# Mutating a minibinder against a DNA alkylation repair enzyme

The starting design is a 65-residue minibinder that rests its second and fourth helices, and a loop between them, against a DNA alkylation repair enzyme from Lactobacillaceae. All structures and effects on binding here are a model's estimates, not measurements.

Target: MLDFQFIGDPQNAQAMSAYMRNQFPFIGLKSPQRKTQEKPLLQQAKAWDQSQLLDAFAELYAKPEREYQYAALALARKYATRFNFDGIQTLARYVTVKSWWDTVDNLRPIFWIYLQHHYEDMPKVWALFFGQDDFWLRRVAITLQLSAKSETDLHLLTQAIEYDLITDEFFIQKAIGWALRQYARGNAQWVKAFIHAHPELSKLAVREASKHL

Starting design: MRRFETLEDFEAFLNTPEGKDFFRFIFDFDPDDDDDDDEDLSYDDFIKKNFWDVEDLLDLYNYLQ

Predicted complex (target, then binder):
Amino acid sequence: MLDFQFIGDPQNAQAMSAYMRNQFPFIGLKSPQRKTQEKPLLQQAKAWDQSQLLDAFAELYAKPEREYQYAALALARKYATRFNFDGIQTLARYVTVKSWWDTVDNLRPIFWIYLQHHYEDMPKVWALFFGQDDFWLRRVAITLQLSAKSETDLHLLTQAIEYDLITDEFFIQKAIGWALRQYARGNAQWVKAFIHAHPELSKLAVREASKHL
Amino acid sequence: MRRFETLEDFEAFLNTPEGKDFFRFIFDFDPDDDDDDDEDLSYDDFIKKNFWDVEDLLDLYNYLQ
């Protein structure tokens, strides 16, 4: 059990919760003050192995207030290189827990960091996200390679986008557009051809993908 | 429902106290941000560091309304 508690400002809590469609209670702790209050926890965790990190993550993520999910994410991201595949698989289950764009997009980089050190595990990691019923998991698949530039596996990227080609979900359409926009920075011609070959792409995804074309 | 039809109108909104509050809130939770300060970060700096742009913010803002 962690000896850790945030001290927030109730006057901020309601406005912060409203930005997330009132899905989550907030303590009211904005980023600078939250990061300051997290520092002792992150310093203590420097000595932790994967088991201790995952136990602390689970305890923090289970708390009602959203800032505790952010603290769990900060902890896991800071020490992301300590997770093996079993740890990655455990963290992947949280993509579907208290899910919104803020937590899902903060879990995704941890999976990419793992892959930078375990290139051979791409098929196992891909299977955690591709084609899954929950669209938050599929958003991870679509955006997994956002920072890969020329190292992007275009077969996997194509596979993820084609799976959700006609999905009527804002966060999926944005993910597709985002992934194509980022890849287009290094290979605009491929993205132009991709858009041309997929007329079913949403207007939103095409607009996003086209920003660097 | 409060929606912005143009990027120009949304950019003007971002210069209001309400728009700045929304921008700073969203920025805190961008997963690719490893800069840990600053209430006065411009949206141009945000774009450079975070793979987001102001149109991403517009789309999200309109979606949340």
């Amino acid at each position: 059990m962690l000896d850790f508690q945030f001290i927030g400002d109730p006057q901020n809590a309601q406005a912060m919760s409203a930005y997330m469609r009132n899905q989550f209670p907030f303590i009211g702790l904005k980023s600078p003050q939250r990061k300051t209050q997290e520092k002792p926890l992150l310093q203590q965790a420097k000595a932790w192995d994967q088991s201790q990190l995952l136990d602390a993550f689970a305890e923090l993520y289970a708390k009602p207030e959203r800032e505790y999910q952010y603290a769990a994410l900060a902890l896991a991201r800071k020490y992301a290189t300590r997770f093996n595949f079993d740890g990655i698989q455990t963290l992947a289950r949280y993509v579907t827990v208290k899910s919104w764009w803020d937590t899902v997009d903060n879990l995704r980089p941890i999976f990419w960091i793992y892959l930078q050190h375990h290139y051979e595990d791409m098929p196992k990691v891909w299977a955690l996200f591709f084609g899954q019923d929950d669209f938050w998991l599929r958003r991870v698949a679509i955006t997994l390679q956002l920072s890969a530039k020329s190292e992007t596996d275009l077969h996997l990227l194509t596979q993820a986008i084609e799976y959700d080609l006609i999905t009527d979900e804002f966060f999926i359409q944005k993910a597709i557009g985002w992934a194509l926009r980022q890849y287009a920075r290094g290979n605009a011609q491929w993205v132009k051809a991709f858009i041309h070959a997929h007329p079913e792409l949403s207007k939103l995804a095409v607009r996003e993908a086209s920003k660097h074309l | 429902m409060r929606r912005f039809e143009t990027l120009e109108d949304f950019e003007a909104f971002l210069n209001t106290p309400e728009g700045k509050d929304f921008f700073r809130f969203i920025f805190d939770f961008d997963p690719d941000d490893d800069d840990d300060d600053d209430e006065d970060l411009s949206y141009d700096d945000f774009i450079k560091k975070n793979f987001w742009d102001v149109e991403d913010l517009l789309d999200l803002y309109n979606y949340l309304q």

The binder's helix 2 lies along target Tyr19, Met20, Tyr70 and Trp101. Its helix 4 presents acidic side chains to target Lys174, Arg181, Arg207 and Lys211, and ends near target Phe170 and Phe171. Mutations are always in the binder, and each mutant is compared with the parent sequence, the best design so far.

## 1. Positions 22 and 59

Phe22 lies against target Tyr19, while Asp59 forms salt bridges with target Lys174 and Arg207. What follows from Phe22 to His with Asp59 to Glu?

Prediction: The mutant ranks far worse, and the model cannot place it reliably. Histidine is more polar and glutamate reaches farther, so either might spoil the fit.

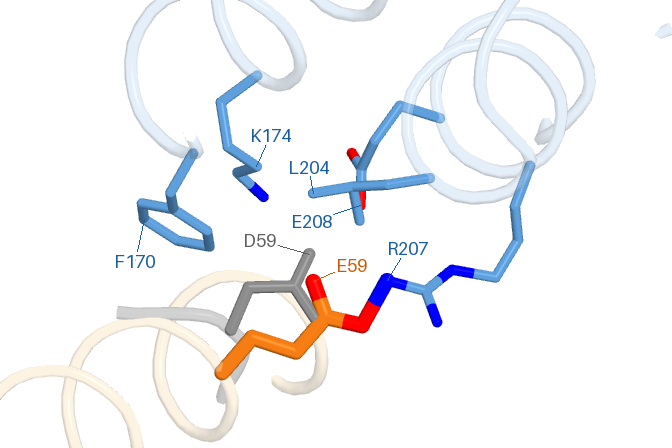
Asp59 to Glu beside target Lys174, Arg207 and Glu208, with the old side chain gray, the new one orange and target residues blue. Here and below, any dashes link polar atoms that lie close in one sampled model; the text counts only contacts that most of the models share.

## 2. Positions 15 and 55

Asn15 has no lasting target contact. Glu55 pairs with target Arg207 and Lys211 but sits near Glu208. How do Asn15 to Arg and Glu55 to Gln fare?

Prediction: The modelled interface improves, and this becomes the parent sequence. Arg15 stays clear of the target, and Gln55 still leans on Arg207. Relieving repulsion from Glu208 may outweigh the lost salt bridges.

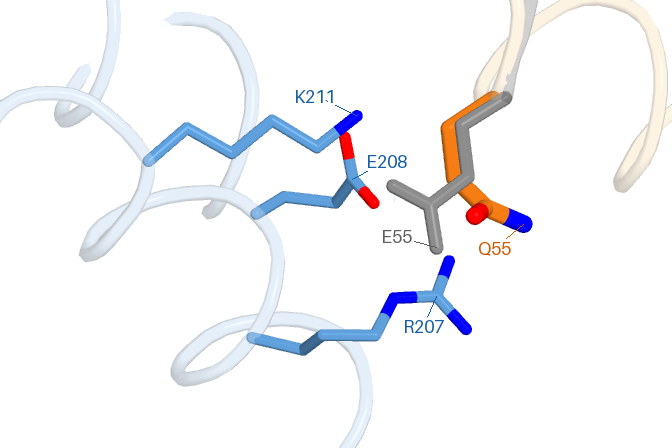
Glu55 to Gln with target Arg207, Glu208 and Lys211.

## 3. Positions 29 and 52

Phe29 touches target Tyr70, and Trp52 touches target Trp178. What happens with Phe29 to Asn and Trp52 to Glu?

Prediction: Binding is far less likely, by the model, which finds no dependable placement. Two aromatic side chains disappear together, so their separate costs are unknown.

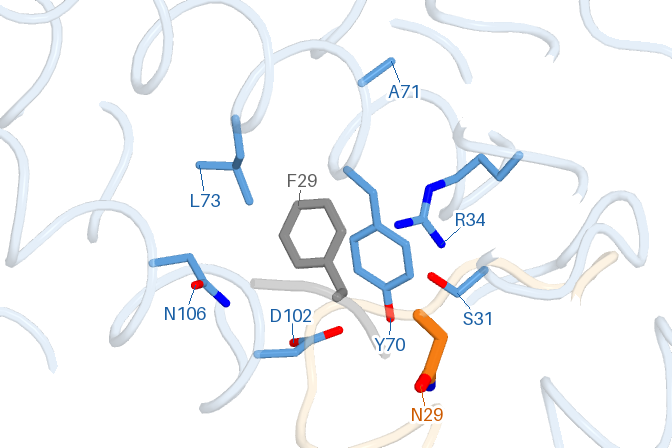
Phe29 to Asn near target Tyr70, Asp102 and Asn106.

## 4. Positions 26, 29 and 51

Ile26 meets target Trp101, Phe29 meets target Tyr70, and Phe51 rests against target Ser147, Trp178 and Gln182. What about Ile26 to Val, Phe29 to Asn and Phe51 to Ser?

Prediction: Predicted affinity rises, and all three mutations join the parent sequence. Val26 and Ser51 make no steady contact, but Asn29 hydrogen-bonds to target Tyr70 and, through backbone, Asn106, and touches Asp102. An amide may suit these polar neighbours. Its tolerance here points toward Trp52 to Glu as the previous mutant's problem, though neither is isolated.

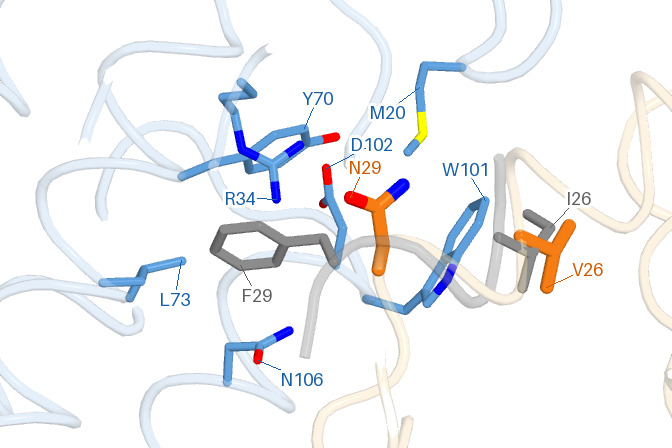
Phe29 to Asn and Ile26 to Val among target Tyr70, Trp101, Asp102 and Asn106.

## 5. Positions 31, 55 and 59

Pro31 contacts target Asp105 and Asn106, Gln55 contacts target Arg207 and Lys211, and Asp59 bridges target Lys174 and Arg207. Where do Pro31 to Thr, Gln55 to His and Asp59 to Glu lead?

Prediction: The ranking is far worse, with no trustworthy binding arrangement. Glu59 is shared with mutant 1, which suggests that length matters there, although losing proline could also loosen the loop.

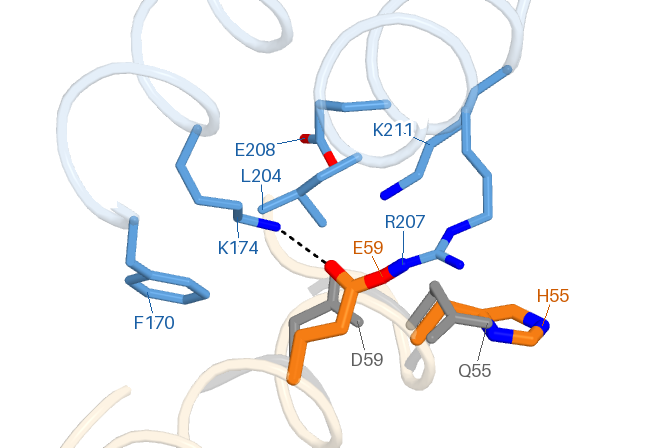
Asp59 to Glu and Gln55 to His facing target Lys174, Arg207 and Lys211.

## 6. Positions 22 and 56

Phe22 touches target Tyr19. Asp56 pairs with target Lys174, Arg181 and Lys211, close to Glu208. What do Phe22 to Tyr and Asp56 to Gln do?

Prediction: Predicted affinity falls. Tyr22 keeps the Tyr19 contact and adds a backbone hydrogen bond, but Gln56 only grazes its neighbours. Unlike at position 55, the charge here is probably worth its nearness to Glu208.

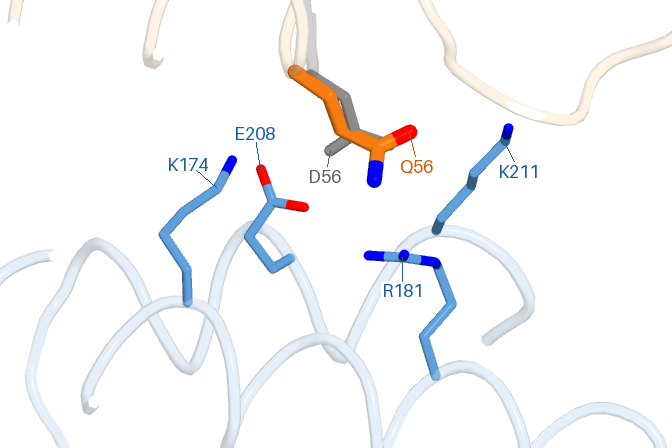
Asp56 to Gln amid target Lys174, Arg181, Glu208 and Lys211.

## 7. Positions 25, 53 and 64

Phe25 nestles among target Met16, Tyr19, Met20 and Phe26. Asp53 pairs with target Lys211, and Leu64 touches target Trp101. How does the model judge Phe25 to Met, Asp53 to Gly and Leu64 to Glu?

Prediction: The modelled interface deteriorates. Met25 loses Met16 and Gly53 scarcely reaches Lys211, although Glu64 hydrogen-bonds to target Trp100 and Trp101. Methionine may fill the hydrophobic patch less well than a ring, and glycine may destabilize helix 4.

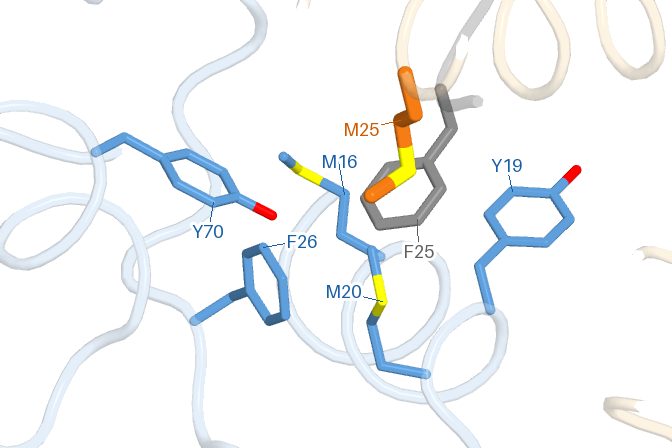
Phe25 to Met against target Met16, Tyr19, Met20 and Phe26.

## 8. Positions 22 and 31

Phe22 rests on target Tyr19, and Pro31 on target Asp105 and Asn106. What comes of Phe22 to Val with Pro31 to Gln?

Prediction: This mutant is less likely to bind, by the model. Val22 retains Tyr19, while Gln31 meets target Tyr70, Leu73 and Asn106. The binder shifts, and its Phe25 loses target Met20 and Phe26. A smaller side chain at 22 or a more flexible loop may let helix 2 slide.

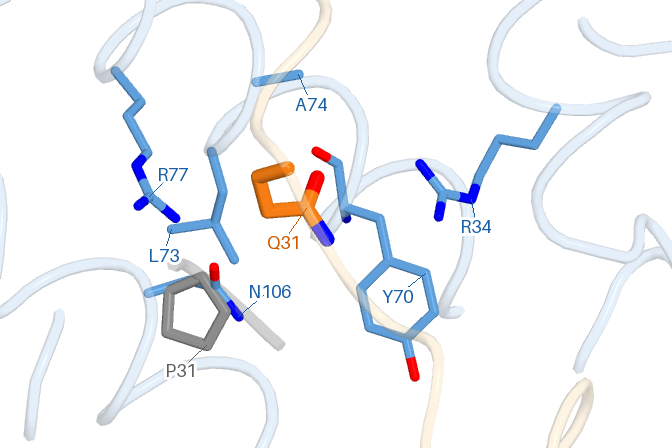
Pro31 to Gln near target Tyr70, Leu73 and Asn106.

## 9. Positions 18, 29 and 60

Glu18 brushes target Tyr19, Asn29 hydrogen-bonds to target Tyr70, and Leu60 touches target Trp101. What is the effect of Glu18 to Leu, Asn29 to Tyr and Leu60 to Trp?

Prediction: It ranks far worse, and its placement is uncertain. Position 29 has already accommodated phenylalanine, so crowding by Trp60 is a plausible cause, though unproven.

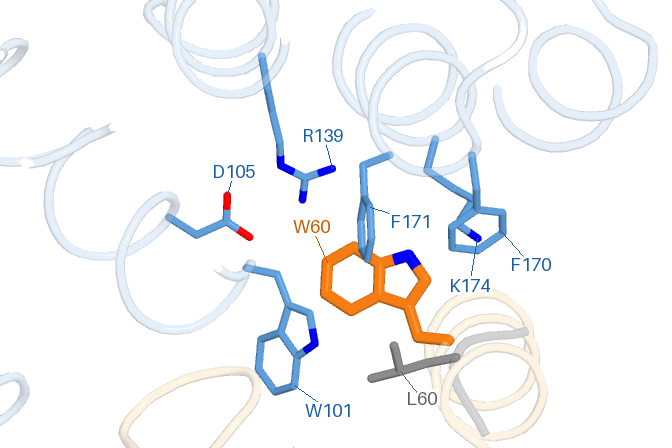
Leu60 to Trp beside target Trp101, Phe170 and Phe171.

## 10. Positions 21 and 31

Asp21 forms a salt bridge with target Lys30, and Pro31 sits against target Asp105 and Asn106. How do Asp21 to Met and Pro31 to Leu compare?

Prediction: Predicted affinity drops. Met21 trades the salt bridge for contact with target Tyr19, and Leu31 only skims target Arg77. The added hydrophobic surface apparently does not repay the lost charge pair and proline contacts.

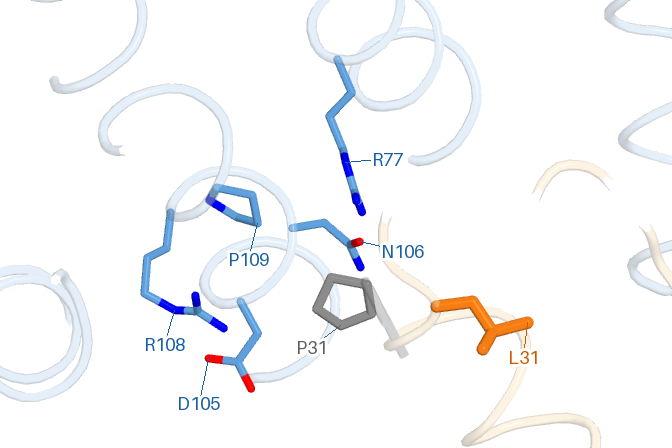
Pro31 to Leu with target Arg77, Asp105 and Asn106.

## 11. Positions 56 and 59

Between them, Asp56 and Asp59 engage target Lys174, Arg181, Arg207 and Lys211. What happens after Asp56 to Glu and Asp59 to Leu?

Prediction: The modelled interface deteriorates sharply. Glu56 keeps its salt bridge to Lys174 alone and presses against target Glu208, while Leu59 merely touches Arg207. Short acids seem best placed to reach the basic residues without crowding Glu208.

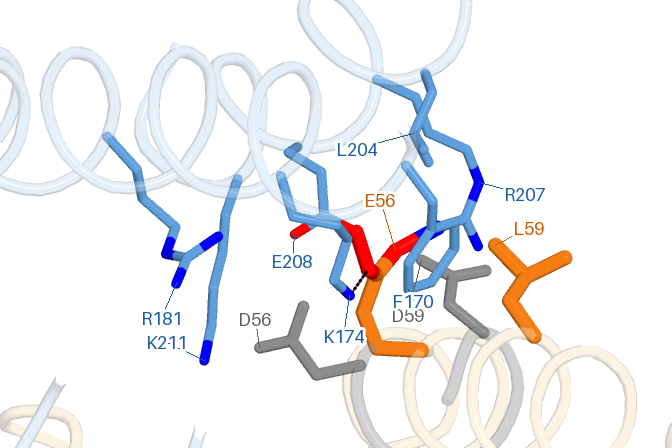
Asp56 to Glu and Asp59 to Leu facing target Lys174, Arg181, Arg207 and Glu208.

## 12. Positions 59 and 64

Besides its salt bridges, Asp59 touches target Phe170, and Leu64 meets target Trp101. What results from Asp59 to Trp and Leu64 to Phe?

Prediction: The model finds binding much less likely. The binder shifts, with Trp59 against target Phe170 and Phe171, and Phe64 against target Arg21. Binder Tyr63 loses Phe170, and Asp56 loses target Arg181. The new aromatic contacts probably cannot replace the salt bridges that position helix 4.

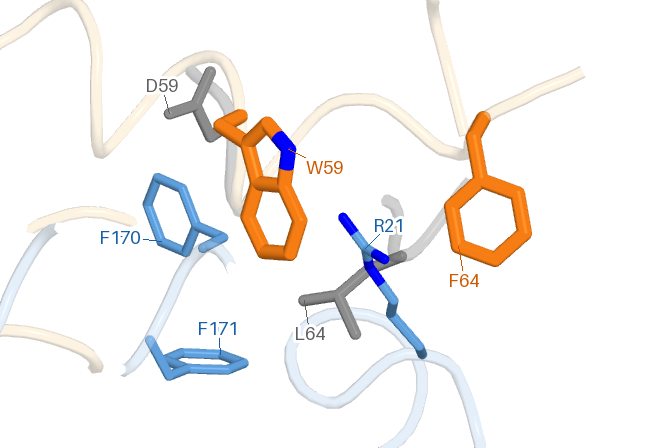
Asp59 to Trp and Leu64 to Phe near target Arg21, Phe170 and Phe171.

## 13. Positions 55 and 63

Gln55 touches target Arg207 and Lys211. Tyr63 lies among target Arg21, Trp100, Phe170 and Phe171. How do Gln55 to Arg and Tyr63 to Asp turn out?

Prediction: The pair ranks far worse, leaving the model unsure where the binder sits. Arg55 would face positive charges, and Asp63 would put a small acid among aromatic rings. Either could be costly.

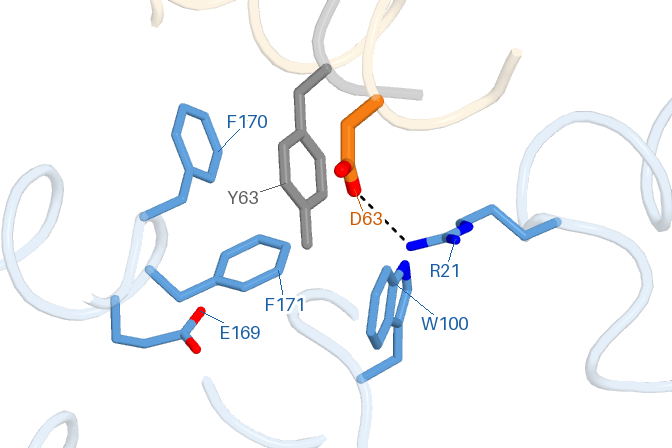
Tyr63 to Asp among target Arg21, Trp100, Phe170 and Phe171.

## 14. Positions 22, 25 and 63

Phe22 and Phe25 flank target Tyr19, while Tyr63 occupies the aromatic site by target Phe170. What follows from Phe22 to Gly, Phe25 to Tyr and Tyr63 to Glu?

Prediction: Predicted affinity falls steeply, and no reliable arrangement emerges. Both helices lose a ring, and Tyr25 would bring a hydroxyl into a hydrophobic patch, so the cause cannot be narrowed down.

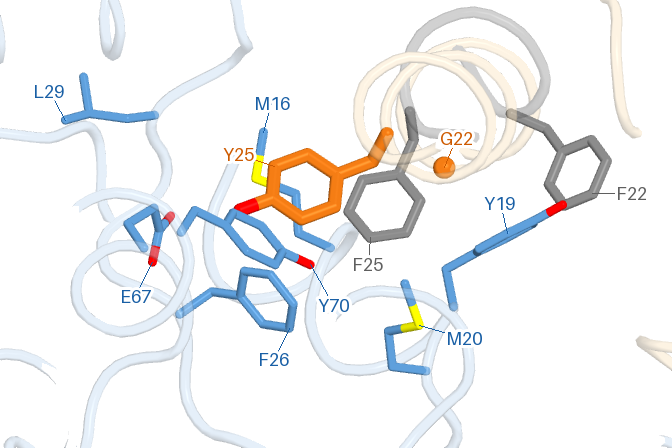
Phe25 to Tyr and Phe22 to Gly beside target Met16, Tyr19, Met20 and Phe26.

## 15. Positions 31, 55 and 63

Pro31 meets target Asp105 and Asn106, Gln55 meets target Arg207 and Lys211, and Tyr63 meets target Trp100, Phe170 and Phe171. What about Pro31 to Trp, Gln55 to Tyr and Tyr63 to Leu?

Prediction: The mutant ranks far worse. It docks differently, with Trp31 on target Trp101, Tyr55 disengaged, and Leu63 by target Asp168 and Phe170. Hydrophobicity alone may not suffice at 63, though the other mutations could also drive the move.

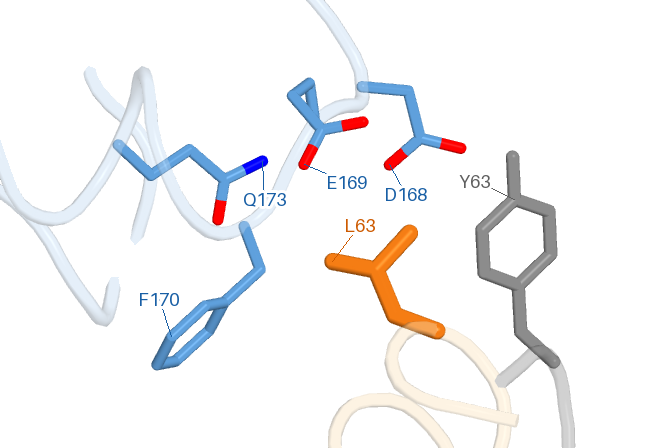
Tyr63 to Leu near target Asp168, Glu169 and Phe170.

## 16. Positions 35 and 53

Binder Asp35 grazes target Lys35, and Asp53 forms a salt bridge with target Lys211. What do Asp35 to Thr and Asp53 to Tyr bring?

Prediction: The modelled interface improves, and both mutations are kept. Neither new side chain holds a target contact. Elsewhere, binder Val26 and Asn29 gain target Trp101, and Trp52 gains target Arg181, which Asp56 loses. The contacts do not clearly explain the improvement.

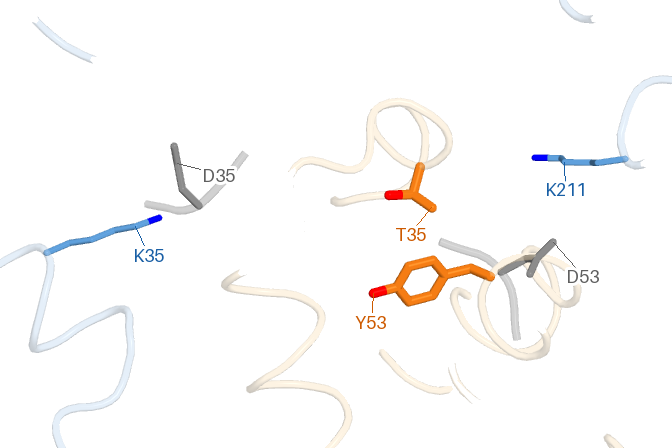
Asp53 to Tyr and Asp35 to Thr with target Lys211 and Lys35.

## The resulting design

Mutant 16 is the best overall and also carries the mutations of mutants 2 and 4. It ranks far better than the start, and its interface is predicted with confidence.

Final sequence: MRRFETLEDFEAFLRTPEGKDFFRFVFDNDPDDDTDDDEDLSYDDFIKKNSWYVQDLLDLYNYLQ

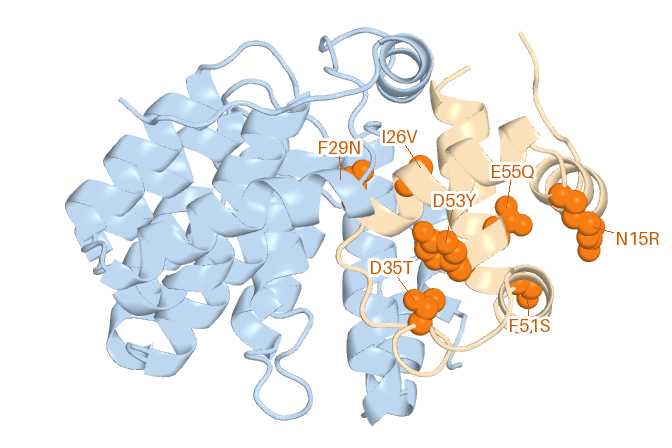
The final complex, with the target pale blue, the binder pale orange and side chains that differ from the start as orange spheres.

## What this target wants

Because mutations always came in groups, preferences at single positions are inferences. On helix 2, the predictions favor phenylalanines at 22 and 25 against target Tyr19 and its hydrophobic neighbours, Asp21 opposite target Lys30, and Asn29 by target Tyr70 and Asn106. In the loop they favor Pro31, and the final design's Asp34 pairs with target Arg181 and Arg185.

On helix 4, they favor short acids at 56 and 59 for the basic patch around target Lys174, Leu60 against target Trp101, and Tyr63 among target Trp100, Phe170 and Phe171. Trp52 looks worth keeping and neutral glutamine suits 55, while Phe51 and the charge at 53 appear dispensable.

The predictions argue against lengthening or neutralizing Asp56 and Asp59, replacing Pro31, adding bulk at 60, or removing the rings at 22, 25 and 63.